# A nanobody against the sulfurtransferase subunit TusB

A tryptophan on a helix of TusB, a sulfurtransferase complex subunit from Gammaproteobacteria, marks the site for this 113-residue nanobody. The structures and binding outcomes described here all come from computation rather than measurement.

Target: MAVLHILSNPDAAASCLASMADGDALLILGDGAFALANLVPPERSGVIAQDALDRGIALSEGVDRLSYANFVEWVVAYRSSVSWT

Starting nanobody: DVQLQASGGGSVQAGGSLRLSCVASQNTDSFIDMGWYRQVPGSQRERVALIMLSFKSYAGSVEGRFTISRDNAKNSIYLQMNNLKPEDSAVYYCRAFLDGDYWGQGTQVTVSS

Computed backbone of the complex, before any changes:
């Protein structure tokens, strides 16, 4: 069963990545965007584009750029989610 | 048992268009997402386009030229490929994701200059 991991605390990034199983997705918002500098994005990764922009964080190819409406669509598409705050 | 059948590849001159089709053995709404990947010999497969509900994502190299779409009545997704370039030449694979990845057979796209 695939799980959507929602990361808003950059200090939780290592624990979040360690808990992800194959097929899980990572969705980054808020201050979680600071974690992007120091992680290798999983295959299924997205970040709220406005949150990264507001923090001056450049977005690489491997991370989808999302609006908050897109965030809702990802939550609907996955059956389960876990928040890392 | 998920089966995906991709078609629509071929040879075209640069600037031309092709439309790829992928028919799934079950309703496309049953997957978390579907998409198109491509691979040239000696390289890793790269994601070209993804569709998840109404969310669509594209590789930067194809954005503005390629469009992914879904027709649930036909259990199908499509890739409309416009303004094709020689660097778009590759084998294109359809992918569906639920509990794991399901891959179709590749369809060759060749763009001549």
């Amino acid at each position: 069963m695939a799980v959507l991991h929602i990361l808003s605390n950059p200090d939780a990034a290592a624990s979040c990545l360690a808990s992800m199983a194959d097929g899980d997705a990572l969705l980054i918002l808020g201050d979680g965007a600071f974690a992007l500098a120091n992680l290798v994005p999983p295959e299924r990764s997205g970040v709220i584009a406005q949150d990264a922009l507001d923090r001056g964080i450049a977005l690489s190819e491997g991370v989808d750029r999302l609006s908050y409406a897109n965030f809702v669509e990802w939550v609907v598409a996955y059956r389960s989610s876990v928040s890392w705050t | 048992d998920v089966q995906l059948q991709a078609s629509g590849g071929g040879s075209v001159q640069a600037g031309g268009s092709l439309r790829l089709s992928c028919v799934a053995s079950q309703n496309t709404d049953s997957f978390i997402d579907m998409g198109w990947y491509r691979q040239v010999p000696g390289s890793q497969r790269e994601r070209v386009a993804l569709i998840m509900l109404s969310f669509k994502s594209y590789a930067g190299s194809v954005e503005g030229r390629f469009t992914i779409s879904r027709d649930n009545a036909k259990n199908s997704i499509y890739l409309q490929m416009n303004n094709l370039k020689p660097e778009d030449s590759a084998v294109y694979y359809c992918r569906a994701f639920l509990d794991g990845d399901y891959w179709g057979q590749g369809t060759q796209v060749t763009v001549s200059s």

Numbering runs sequentially along each chain, not by an antibody scheme. The tryptophan is the target's Trp74, flanked by helical Glu73, Val76, Ala77 and Tyr78, with Arg44 and Asp64 on nearby strands. The binder's CDR2 covers the helix, while its CDR1 and CDR3 approach Arg44. Each trial modifies the template, the best design so far.

## CDR2 along the helix and strand

Upon S57D, the complex is predicted to form far less readily. The binder's Ser57, in CDR2, hydrogen bonds to the target's Asp64, whereas the variant cannot be placed reliably. Repulsion between two carboxylates is the likely cause, and the serine stays.

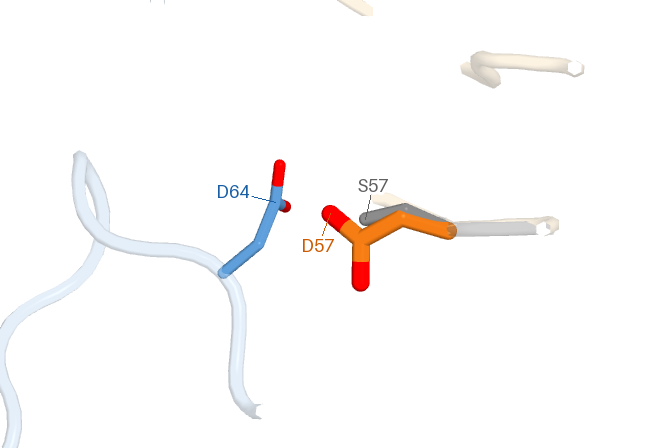
S57D laid onto the earlier pose beside Asp64, with the old side chain gray, the new one orange and target residues blue. Only one of the repeated predictions is pictured each time, with dashes for its possible hydrogen bonds; only those that persist from model to model count as bonds in the text.

The computed outcome of L53R with S54E, both in CDR2, is a gain in binding. Arg53 keeps the leucine's packing against the target's Glu73, Val76 and Ala77 and adds a salt bridge to Glu73. Glu54 rests against that glutamate and makes a backbone hydrogen bond to it, succeeding the serine's bond, while the binder's Phe55 loses its own backbone bond there. Arginine's long stem and charged tip plausibly suit this partly hydrophobic, partly acidic patch, though neither change is tested alone. The pair enters the template.

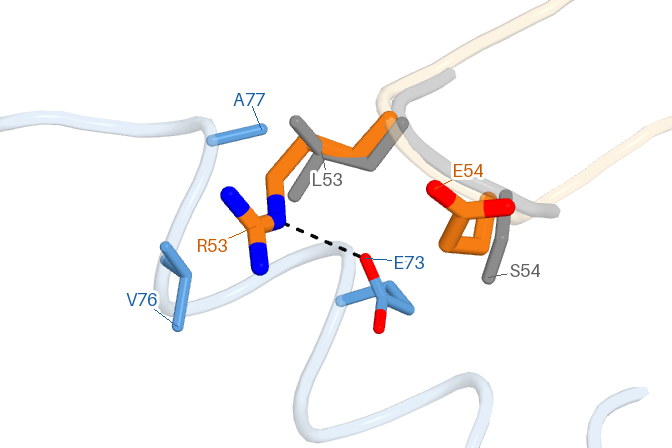
L53R and S54E with the target's Glu73, Val76 and Ala77.

From what the model says, F55Y with F97W likely diminishes binding. In CDR2, Tyr55 retains the phenylalanine's contacts with the target's Asp64, Leu66, Asn70 and Trp74, touches Glu73 and hydrogen bonds to Asp64. In CDR3, Trp97 still meets the target's Ala2, Gly23 and Arg44, adding Asp22 and a hydrogen bond to the Gly23 backbone. These richer contacts do not explain the loss, and both changes are dropped.

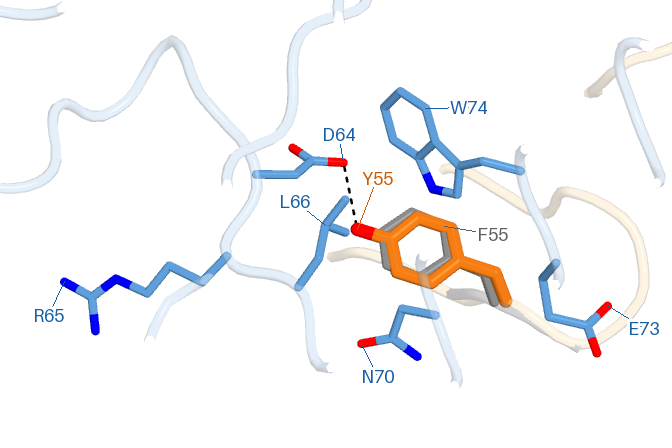
F55Y among the target's Asp64, Arg65, Leu66, Asn70, Glu73 and Trp74.

Judged against the template, the R53S and E54D variant has a looser predicted hold. Ser53 only grazes the target's Glu73, giving up the salt bridge and the packing on Val76 and Ala77. Asp54 puts its negative charge near Glu73 without the former backbone bond. The binder's Phe55 regains its bond to Glu73, apparently too little compensation, so the longer side chains remain.

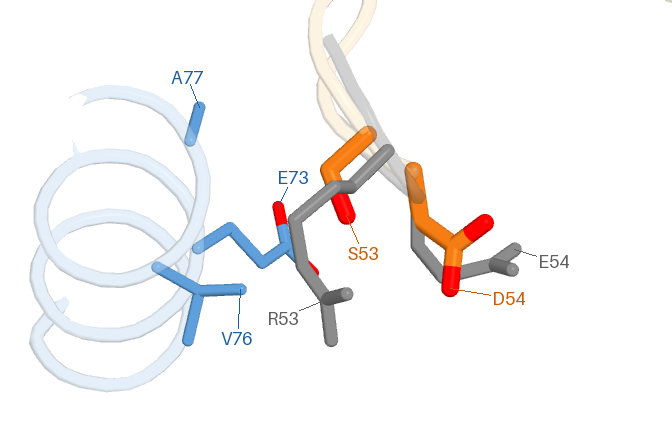
R53S and E54D facing the target's Glu73, Val76 and Ala77.

## The flanks of the helix and the region around Arg44

Note that I32T with E54Y is expected to weaken the complex greatly. In the template, CDR1's Ile32 lies against the target's Tyr78 and Glu54 against Glu73, but the variant finds no dependable placement. Threonine offers less hydrophobic surface and tyrosine adds bulk, so either could be responsible. Neither is kept.

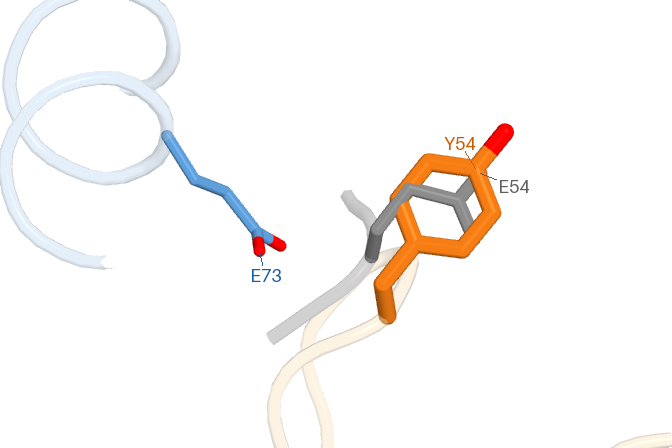
E54Y beside the target's Glu73.

Once S57N and R95Y are introduced, predicted binding falls far below the template's. Asn57 loses the serine's hydrogen bond and merely brushes the target's Asp64. In CDR3, Tyr95 removes a positive charge from beside the target's Arg44 but makes little contact with it. Relieving that apparent repulsion does not rescue the pair, which is discarded.

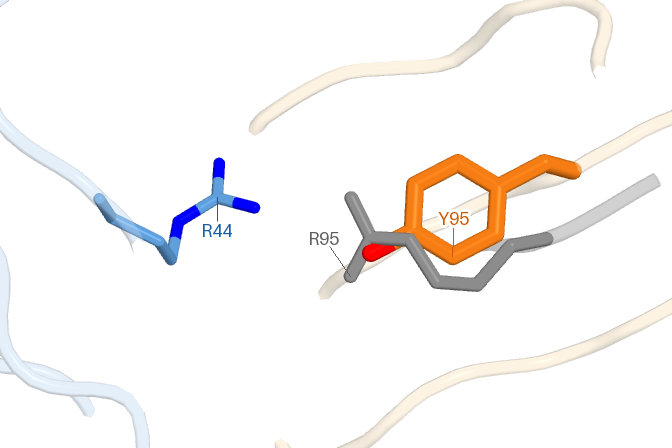
R95Y near the target's Arg44.

Upon I32L and M52K, the modelled complex forms much less readily. CDR2's Met52 covers the target's Trp74, Ala77 and Tyr78, with the binder's Ile32 also on Tyr78, and the variant has no trustworthy binding mode. Altering both may spoil the fit over these rings, although their shares cannot be separated. The template stands.

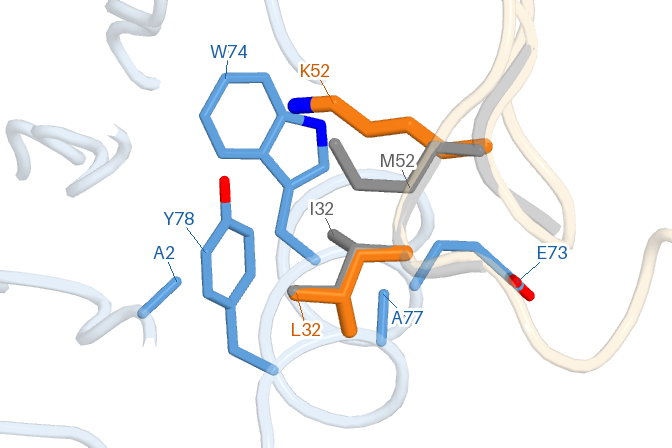
M52K and I32L laid onto the earlier pose, with the target's Ala2, Glu73, Trp74, Ala77 and Tyr78.

The predicted outcome of D33E with R53H is a loss of binding. In CDR1, Glu33 preserves the aspartate's salt bridge to the target's Arg44. His53 trades the salt bridge with Glu73 for a hydrogen bond, still touching Val76 but no longer Ala77, while the binder's Phe55 gains contact with Glu73. Histidine's shorter reach and weaker charge are a reasonable suspicion, though the longer acid may also matter. Both are set aside.

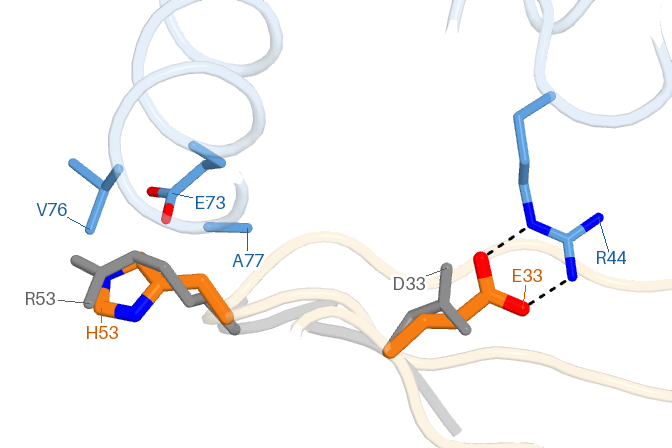
R53H and D33E with the target's Arg44, Glu73, Val76 and Ala77.

According to the model, I32R with R95Y likely diminishes binding severely. The changes replace the hydrophobic partner of the target's Tyr78 and the charge near its Arg44, and no reliable complex emerges. Both trials containing Tyr95 fare badly, but each carries another change, so the blame remains open. The template is unchanged.

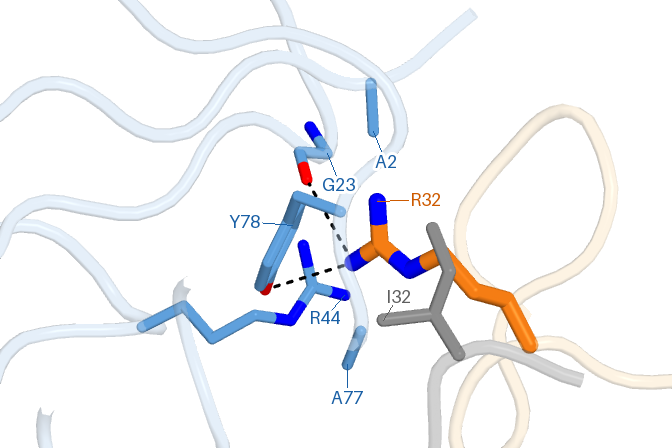
I32R with the target's Ala2, Gly23, Arg44, Ala77 and Tyr78.

## The contacts at Gly23 and Asp64

Against the template, the S57I and F97M variant's computed hold is looser. Ile57 leans on the target's Asp64 without a hydrogen bond, and the binder's Phe55 loses contact with that residue, perhaps through crowding. Met97 keeps the phenylalanine's contact with the target's Gly23 but loses Ala2 and Arg44. Neither change carries forward.

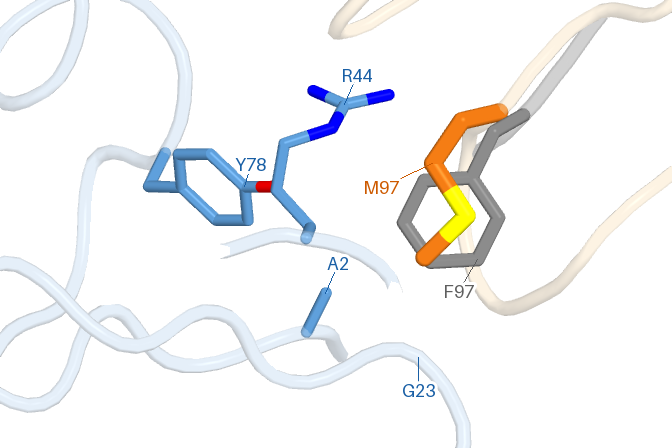
F97M with the target's Ala2, Gly23, Arg44 and Tyr78.

F97L is expected to strengthen the complex. Leu97 gives up the target's Ala2, keeps Gly23 and Arg44, and reaches Tyr78, while the binder's framework Tyr37 gains packing against the target's Glu43. This change comes alone, so the credit is its own: a compact, branched side chain seems to fit here better than a flat ring. Leu97 joins the template.

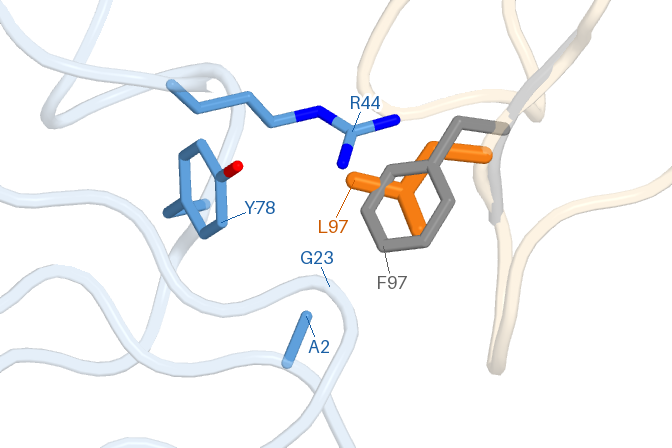
F97L among the target's Ala2, Gly23, Arg44 and Tyr78.

With M52R and S57A in place, binding is expected to increase over the template. Arg52 maintains the methionine's contacts with the target's Trp74, Ala77 and Tyr78, but brings positive charge near Arg44. Ala57 loses the hydrogen bond to Asp64 and scarcely reaches it, and the binder's Tyr37 loses its new packing. The contacts therefore do not account for the gain. Arginine can interact favorably with aromatic rings, but that is conjecture here. Both changes are adopted.

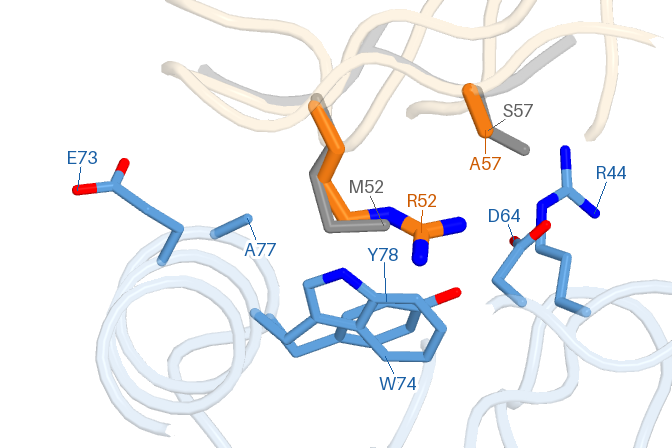
M52R and S57A with the target's Arg44, Asp64, Glu73, Trp74, Ala77 and Tyr78.

## The charged rim and adjoining packing

Upon D33Y, the complex is predicted to form far less readily. Tyrosine cannot make Asp33's salt bridge to the target's Arg44, and the variant's position becomes uncertain. This single change suggests a need for the negative charge, though the ring's bulk may contribute. Asp33 stays.

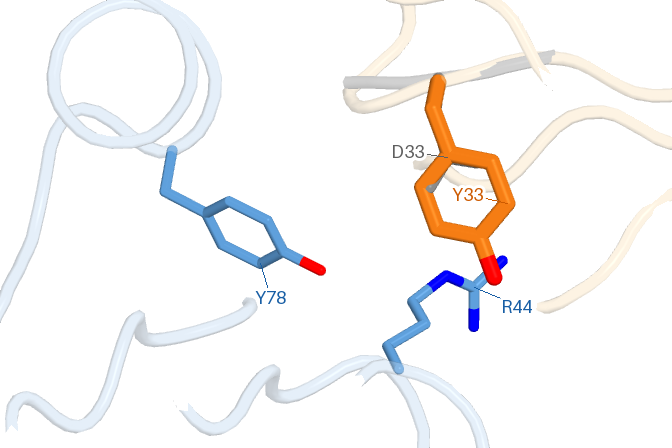
D33Y laid onto the earlier pose, with the target's Arg44 and Tyr78.

The modelled outcome of D33G with R52E is a large loss of binding, without a credible arrangement of the two chains. Glycine removes the salt bridge to the target's Arg44, and glutamate replaces the arginine lying across Trp74, Ala77 and Tyr78. An acid at binder position 52 might seem to complement Arg44, but it does not make up for the combined disruption. Neither change is retained.

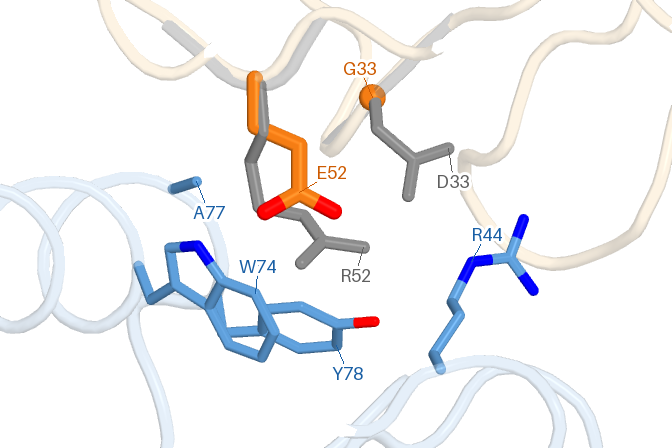
R52E and D33G laid onto the earlier pose, with the target's Arg44, Trp74, Ala77 and Tyr78.

By the model's account, F55R with A57E likely diminishes binding sharply. Arg55 abandons the phenylalanine's packing around the target's Leu66 and Trp74 and sits near Arg65, while Glu57 approaches Asp64, so each meets its own charge. The binder shifts: its Ile32 moves from the target's Ala77 and Tyr78 to Glu73, and its Tyr37 loses the hydrogen bond to Glu43. Repulsion and lost packing probably act together, and the template is kept.

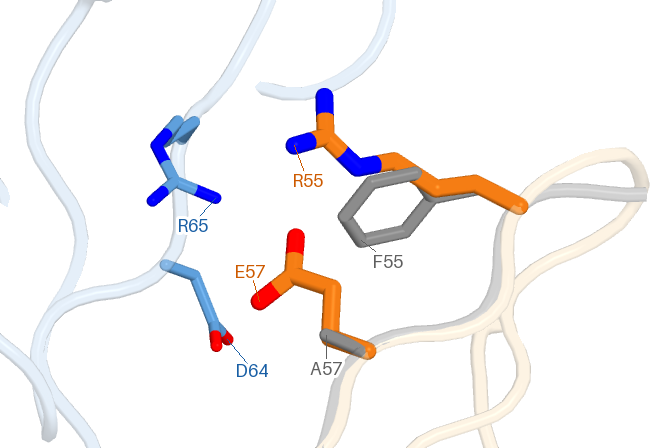
F55R and A57E near the target's Asp64 and Arg65, with the old binder laid onto the new pose.

Compared with the template, the L50P and L97V variant's predicted hold is much looser. CDR2's Leu50 only skims the target's Asp64, while Leu97 contacts Gly23 and Arg44, and the variant cannot be docked with any certainty. Proline may distort the backbone, and valine may be too short. Both leucines remain.

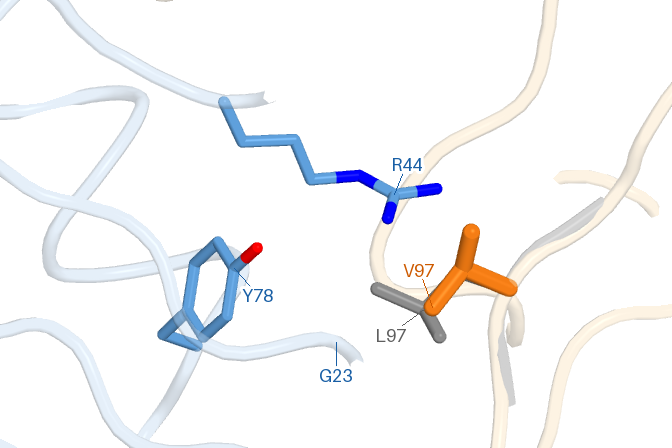
L97V laid onto the earlier pose, with the target's Gly23, Arg44 and Tyr78.

## The whole interface

The best design carries M52R, L53R, S54E, S57A and F97L. It is predicted to bind far better than the start, through a confidently modelled interface.

Final nanobody: DVQLQASGGGSVQAGGSLRLSCVASQNTDSFIDMGWYRQVPGSQRERVALIRREFKAYAGSVEGRFTISRDNAKNSIYLQMNNLKPEDSAVYYCRALLDGDYWGQGTQVTVSS

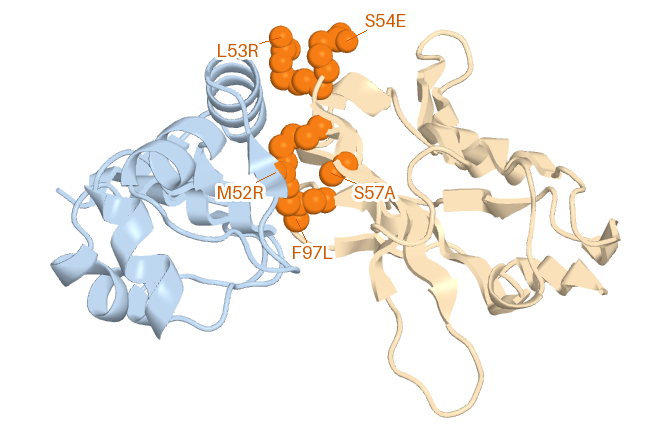
The final complex, with the target pale blue, the binder pale orange and side chains differing from the start as orange spheres.

The predictions favor a binder that covers the target's helix with Ile32 on Ala77 and Tyr78, Arg52 across Trp74, Ala77 and Tyr78, and Phe55 against Leu66, Asn70 and Trp74. The target's Glu73 suits a long cation at binder position 53, accompanied by Glu54. Leucine is preferred at binder position 97, against the target's Gly23 and Arg44, and a small neutral residue at 57, where a hydrogen bond appears dispensable.

Around this core, the favored design pairs charges: the binder's Asp33 and Asp101 with the target's Arg44, its Arg47 with Asp64, and its Arg95 with Glu43, which also hydrogen bonds to the binder's Tyr37. The predictions argue most directly against an acid at binder position 57 and against trading Asp33 for tyrosine. Paired changes also counsel caution about shortening Arg53, enlarging residue 57, or replacing Ile32, Phe55 or Arg95.